User: How can a nanobody grip a site where oily helical side chains sit among charged ones, beside a strand with polar backbone groups? The target is a SpoIIAA-like protein from Hymenobacter.

Target: MTPVFANDAGELLAHPAGYALLRYRPGATDVEALAALLTRMGRLLVQRRWSYLLSDALELPTLPPACKDWMVTEWIGGRIERPPVVHVAVVQPAAVLARLSTYEMQAQAQGRTRYYHFADEPAAHAFVVARLGG

Starting nanobody: EVQLVESGGGLVQPGGSLRLSCAASGFTFSKNEMHWVRQAPGKGLEWIGRIDDDGSTKYAPSLKSLVTISRDNSKNTLYLQMNSLRAEDTATYYCVRLAVTEYGNAFVHWGQGTTVTVSS

In silico complex, binder last:
Amino acid sequence: MTPVFANDAGELLAHPAGYALLRYRPGATDVEALAALLTRMGRLLVQRRWSYLLSDALELPTLPPACKDWMVTEWIGGRIERPPVVHVAVVQPAAVLARLSTYEMQAQAQGRTRYYHFADEPAAHAFVVARLGG
Amino acid sequence: EVQLVESGGGLVQPGGSLRLSCAASGFTFSKNEMHWVRQAPGKGLEWIGRIDDDGSTKYAPSLKSLVTISRDNSKNTLYLQMNSLRAEDTATYYCVRLAVTEYGNAFVHWGQGTTVTVSS
């Protein structure tokens, strides 16, 4: 895997199988760091012509309102550069409130972002590889 | 439409017990995972626990010995039993429904909350 970007909110990698890998960190509560991370993620997907993202949210905290608002408006709403449709294989947050909060955000996707939920990264990876190979 | 209405809050003395209820309508209650969440004044949300459709429960470790979640599917009602109440249990208590479809869509619904005040 090739590192692309990292900050306090997480790390972004290019996976050799042809998808973006995003790993959130427990400190993903700063909206500026989160915005930088997701903006770089959108740019990577466009540059590589990729439509699959593995989002490892296992350590994602419950996001503050500013972070949730940014994600809904900018990422889900498509204000940042990103492909018109993205498939996201999500490794679910371990923290129950974080998991509930992510479901609330995902419910606002209008077909631009398709979500698939997994308990661990190996299962999410297998799903993405199967979709890319087929 | 989904409705969740909590009740049973009020003023209790330290060391007391209280049972909260959540009346549910607008969905098949028996098939849904249900949660209790609380928020103390000026604090963030705190997860208390959940009960699955098969009656299995899980609790926040810090509250495990103090609370019991149960459901009565014949009455579409979720319950939270709290014992040995302390001032720090003063909060608004919310009933929360989680519905996850086979296609990955998820819906989270919150009640309006019921307020518990623990004070002498």

Model: It has to cover the nonpolar surface while finding partners for any polar groups it buries. All structures and binding effects here are computed, not measured. Numbering is sequential along each chain, without an antibody scheme.

User: In the binder's CDR3 loop, Tyr103 grazes target Tyr115 and Val108 rests against target Glu104. What does Y103L with V108Y do to the interaction?

Model: It is predicted to loosen it, leaving no reliable binding geometry. Tyrosine may be too bulky at 108, but either substitution could be responsible.

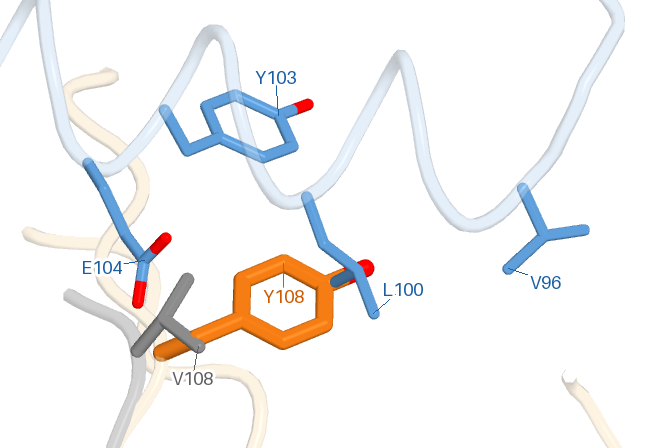
V108Y is overlaid on the parent's pose near target Leu100, Tyr103 and Glu104, with the old side chain gray, the new one orange and the target blue. Here and below, any dashes link polar atoms that lie close in one sampled model; the text follows the consensus of the predictions, so the two can differ.

User: Binder Leu98 lies against target Leu100 and Tyr103. How should L98I with V108M compare with the parent, the best design so far?

Model: Binding is likely impaired, and the mutant's placement is uncertain. Both substitutions stay hydrophobic, which suggests that shape matters.

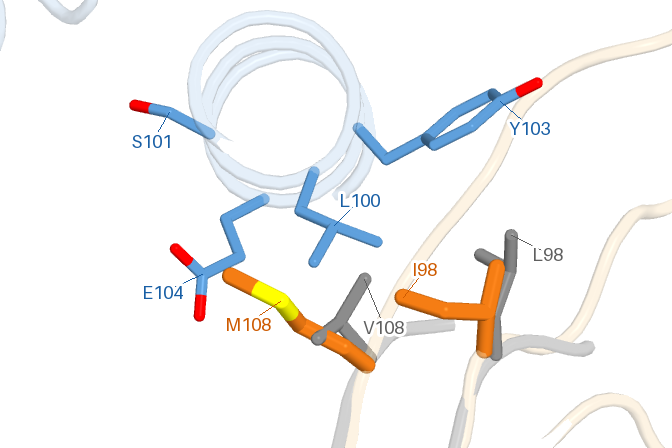
L98I and V108M are overlaid on the parent's pose beside target Leu100, Tyr103 and Glu104.

User: Binder Gly104 skims target Tyr115 and His117. Does G104N sacrifice binding strength?

Model: No, predicted strength is preserved. The asparagine leans on target His117 and hydrogen-bonds with it, perhaps only repaying the cost of shedding water. The parent stays.

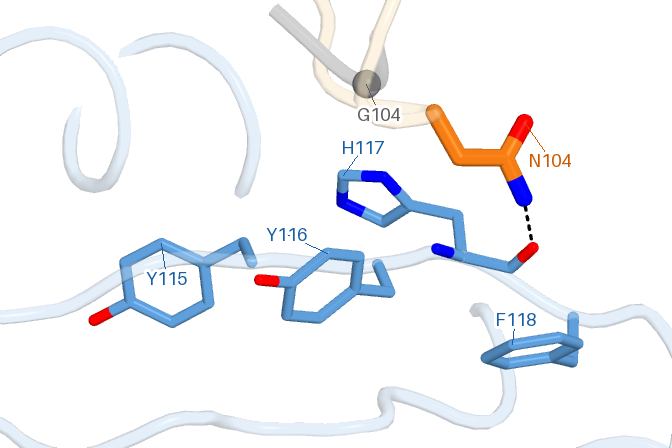
G104N is shown with target Tyr115 and His117.

User: Binder Ala106 contacts target Tyr103. Should I worry about A106I with V108Y?

Model: Yes, binding is predicted to worsen. No dependable pose emerges, possibly because two larger side chains crowd the helix.

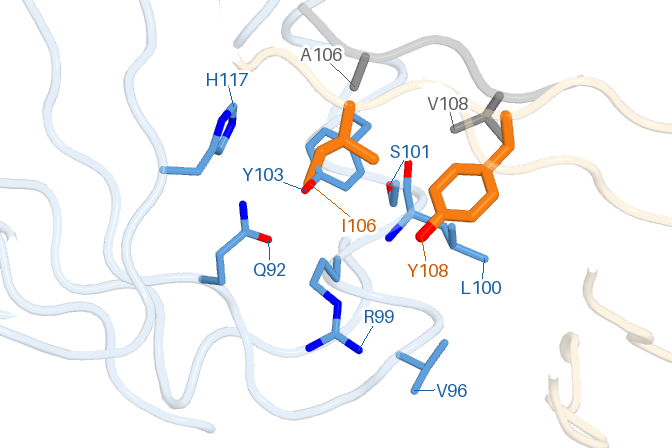
A106I and V108Y are overlaid on the parent's pose near target Leu100 and Tyr103.

User: Binder Arg50, in CDR2, sits near the similarly charged target Arg99. What does R50Y with V108I do?

Model: It loosens the modelled interaction, and the contacts become uncertain. Any relief from charge repulsion may be outweighed by a poor fit of either new residue.

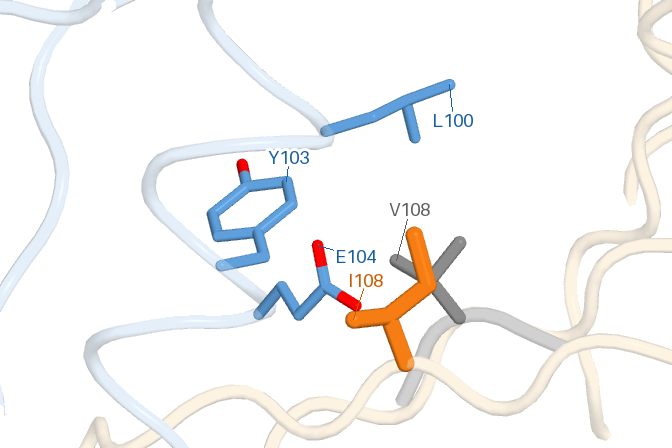
V108I is shown with target Leu100, Tyr103 and Glu104.

User: Binder Leu98 and Ala106 both meet target Tyr103. What is expected from L98D with A106M?

Model: Probably weaker binding than the parent's, with no settled pose. Burying aspartate's charge against nonpolar side chains could be costly, and methionine may not fit.

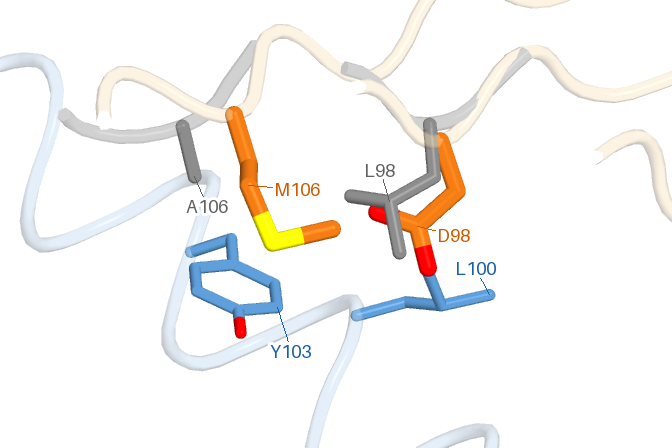
L98D and A106M are overlaid on the parent's pose beside target Leu100 and Tyr103.

User: Does V108H alone, replacing the valine against target Glu104, cost binding strength?

Model: Yes, predicted strength falls, and the binder cannot be placed reliably. This spot seems to prefer a compact nonpolar residue, consistent with the setbacks involving tyrosine, methionine and isoleucine.

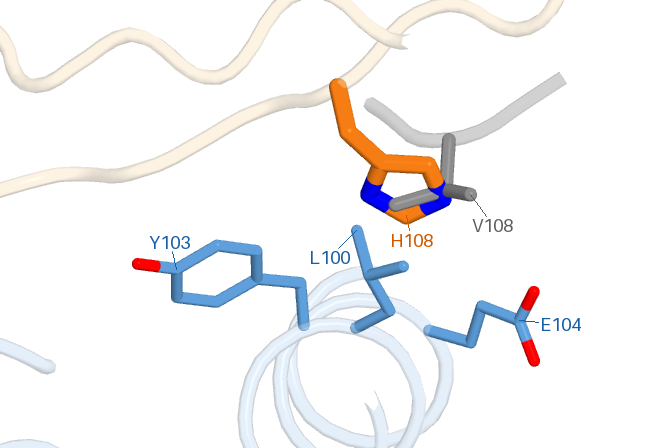
V108H is shown with target Leu100, Tyr103 and Glu104.

User: Is G104Q with V108Y a concern, given the old residues' contacts with target His117 and Glu104, respectively?

Model: Yes, binding is expected to worsen, and the geometry is unresolved. Tyrosine at 108 is again a suspect, though never tested alone. The starting design remains the parent.

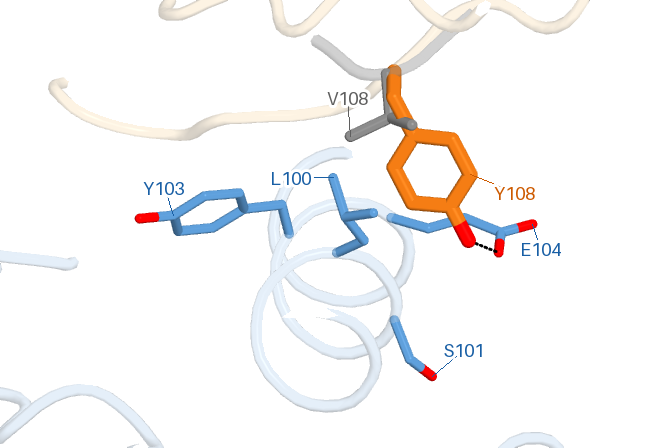
V108Y is shown with target Leu100, Ser101, Tyr103 and Glu104.

User: Binder Ala99 has no lasting target contact, and binder Tyr103 only brushes target Tyr115. What does A99G with Y103D do?

Model: It tightens the predicted interaction, and both substitutions enter the parent. The backbone of binder Asp103 hydrogen-bonds to target Arg114. Binder Leu45, Val100 and Trp110 also gain packing against target Leu97, His117 and Leu100, respectively. Glycine may let the loop resettle while aspartate complements the arginine's charge, but their contributions cannot be separated.

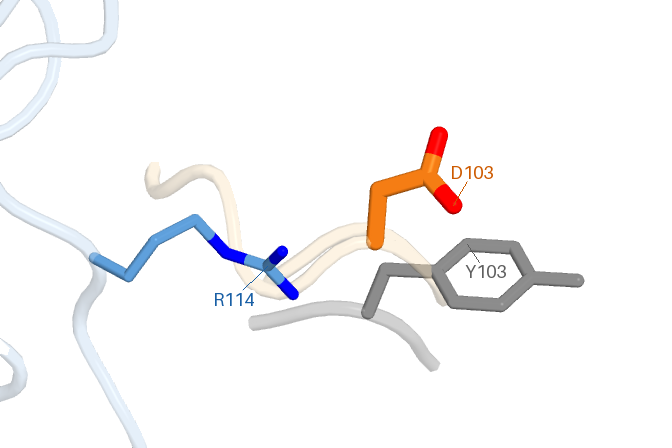
Y103D is shown with target Arg114.

User: Binder Val96 sits against target Leu100. What is the outlook for V96K?

Model: Binding is likely far weaker than the parent's, with no credible pose. Lysine probably forces a long, charged side chain into a snug hydrophobic spot.

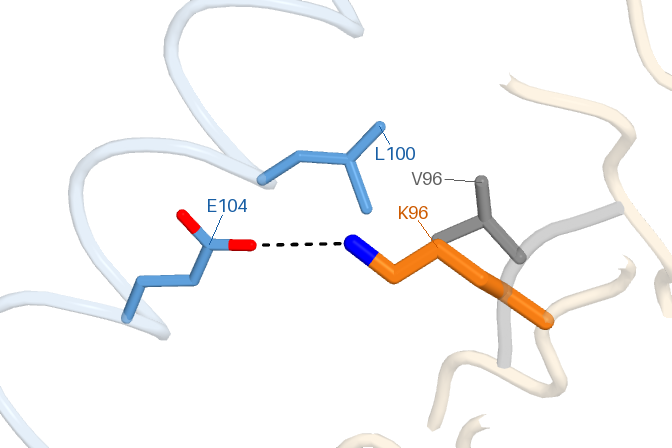
V96K is shown with target Leu100 and Glu104.

User: Binder Ala106 now touches target Tyr103 and Gln106. Does A106G sacrifice strength?

Model: No, predicted strength improves, so this mutant becomes the parent. The glycine's backbone hydrogen-bonds to target Gln106 and to the backbone of target Ala107. Binder Asn105 gains packing against target Gln106, while target His117 trades its contact with binder Val100 for a hydrogen bond to binder Gly104. Losing the methyl group plausibly lets the loop approach more closely.

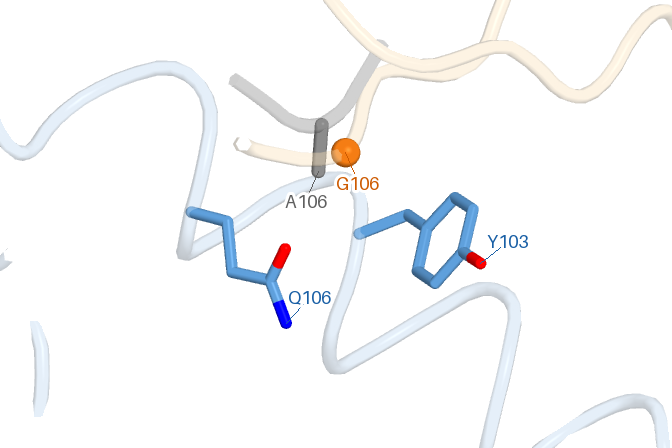
A106G is shown with target Tyr103 and Gln106.

User: Binder Asn105 also bonds to the backbone of target Tyr115. Should I worry about changing it and that glycine, with N105G and G106N?

Model: Yes, binding is predicted to worsen sharply, with no trustworthy arrangement. The swap removes one hydrogen-bonding side chain and may put another where there is no room.

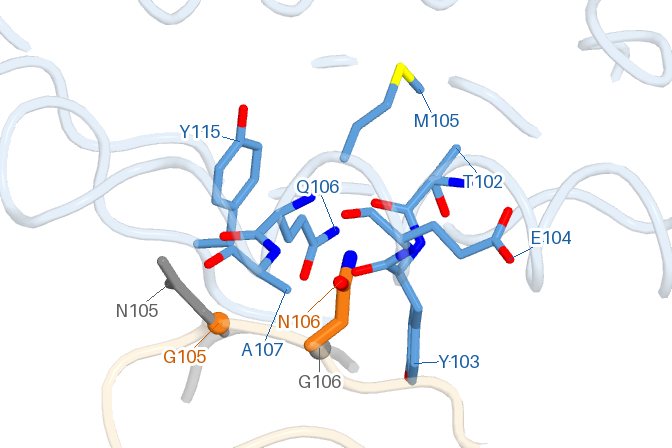
N105G and G106N are overlaid on the parent's pose near target Gln106, Ala107 and Tyr115.

User: Binder Gly99 just reaches target Tyr103. What does G99N do?

Model: Nothing notable; the modelled interaction holds, and the parent is kept. The new asparagine finds no stable target partner. Binder Asn105 gains a hydrogen bond to target Gln106, but binder Glu33 loses its salt bridge to target Arg99, and binder Leu45 and Gly104 lose their contacts. These changes do not readily explain the even result.

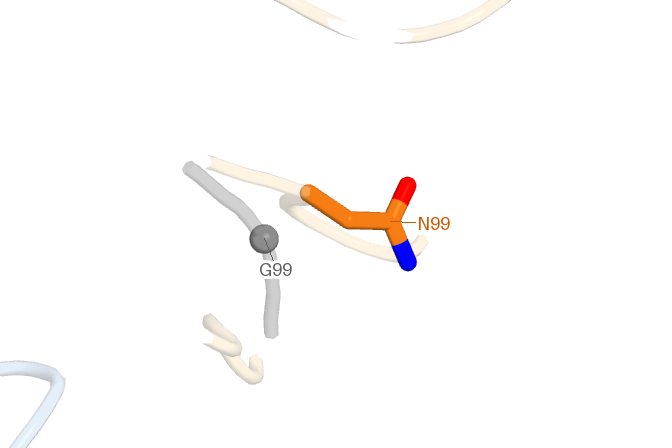
G99N is shown with no target residue close enough to draw.

User: Binder Leu98 meets target Leu100 and Tyr103, while binder Phe107 grazes target Tyr103 and Ala107. How should L98F with F107K fare?

Model: Binding is likely much impaired relative to the parent, and the pose is uncertain. A rigid ring may crowd the helix, or lysine may unsettle the loop.

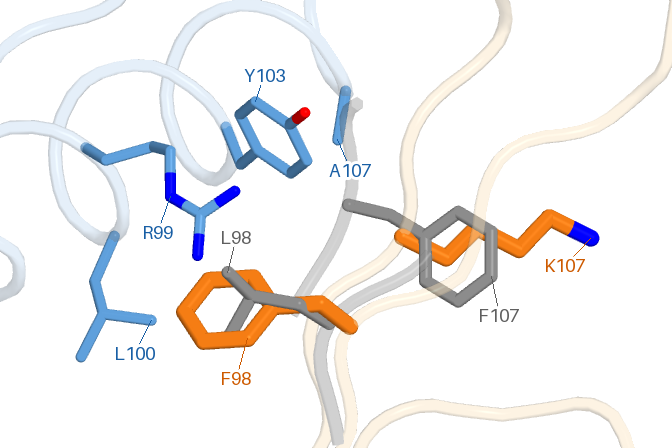
L98F and F107K are overlaid on the parent's pose near target Leu100, Tyr103 and Ala107.

User: Binder Asn105 and Gly106 both engage target Gln106. Does N105D with G106P give up strength?

Model: Yes, computed strength drops. The aspartate makes no lasting contact. The proline presses against target Tyr103, Gln106 and His117, but the backbone hydrogen bonds from binder positions 104 and 106 disappear. Proline has no backbone NH to donate, and the added packing apparently cannot replace the polar network.

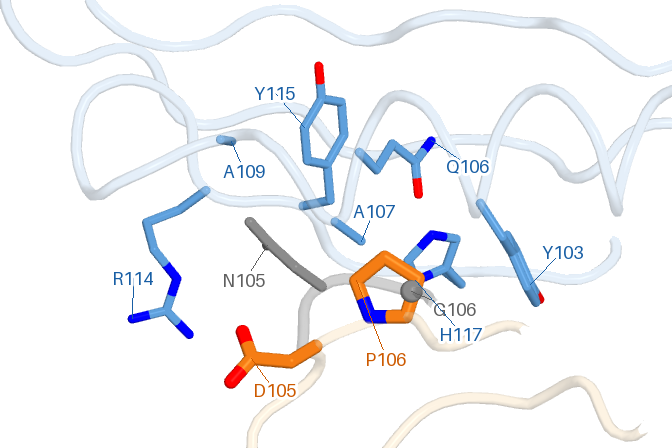
N105D and G106P are shown with target Tyr103, Gln106, Tyr115 and His117.

User: In the current parent, binder Asp103 only lightly touches target Arg114 and Tyr115. Might D103N wreck binding?

Model: No, it seems to leave predicted binding alone. Asparagine keeps the same faint contacts, suggesting that the negative charge is not essential. The parent retains aspartate.

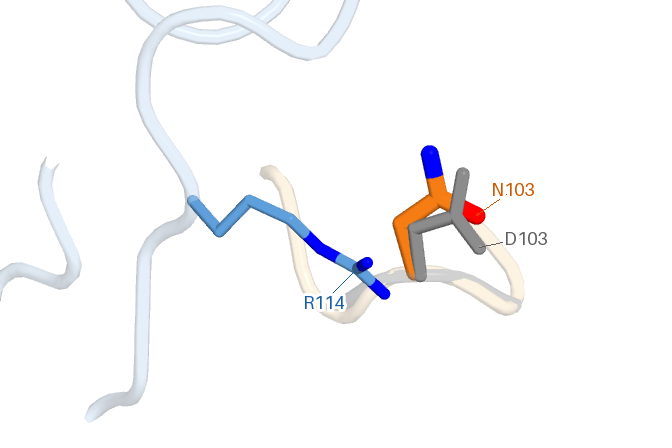
D103N is shown with target Arg114.

User: What does L98M with F107L do, replacing the leucine against target Leu100 and Tyr103 and the phenylalanine near target Ala107?

Model: It is predicted to tighten the interaction, and both substitutions are kept. Methionine holds the old contacts and also reaches target Arg99, while binder Leu107 remains peripheral. Binder Asp103 gains packing against target Arg114, and binder Gly104 loses its bond to target His117. A flexible, unbranched chain at 98 may follow the helix better, though either substitution could supply the gain.

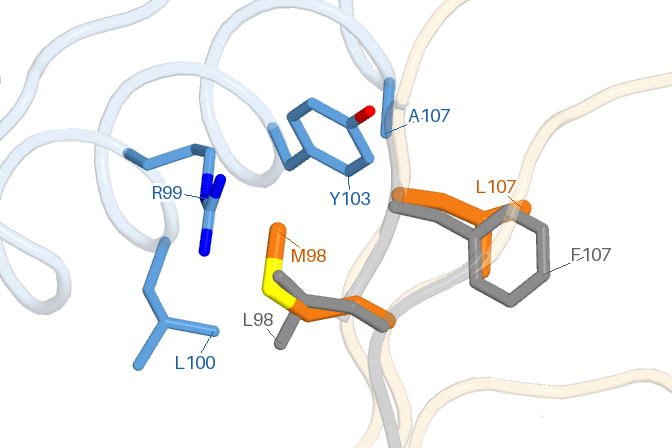
L98M and F107L are shown with target Arg99, Leu100, Tyr103 and Ala107.

User: Which design is best overall?

Model: That mutant, carrying L98M, A99G, Y103D, A106G and F107L. It is predicted to bind far better than the start, with a confidently modelled interface.

Final nanobody: EVQLVESGGGLVQPGGSLRLSCAASGFTFSKNEMHWVRQAPGKGLEWIGRIDDDGSTKYAPSLKSLVTISRDNSKNTLYLQMNSLRAEDTATYYCVRMGVTEDGNGLVHWGQGTTVTVSS

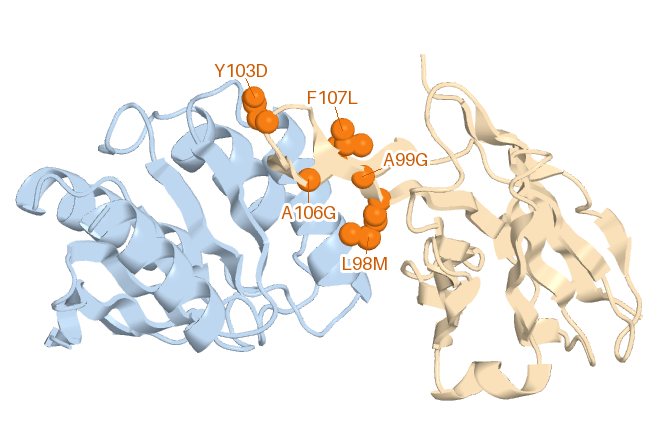
The final complex shows the target in pale blue and the binder in pale orange, with side chains that differ from the start as orange spheres.

User: What does this target want from a binder?

Model: The predictions favor closely fitted nonpolar cover for its helix. Binder Trp47 covers target Val96 and Leu97, while the binder's flexible Met98 and compact Val108 share target Leu100 and Tyr103. The flanking charges find partners too: binder Glu33 pairs with target Arg99, and binder Trp110 hydrogen-bonds to target Glu104.

They also favor a loop that hydrogen-bonds at close range. Binder Asn105 reaches the backbone of target Gln106, Thr113 and Tyr115, and binder Gly106 bonds to target Gln106 and Ala107. Beside target Arg114, aspartate and asparagine serve about equally at binder position 103.

In the binder, the predictions argue against lysine at 96 and against enlarging Val108. Less certainly, since those substitutions come in pairs, they discourage a charge or ring at 98, replacing Asn105, and adding bulk at 106.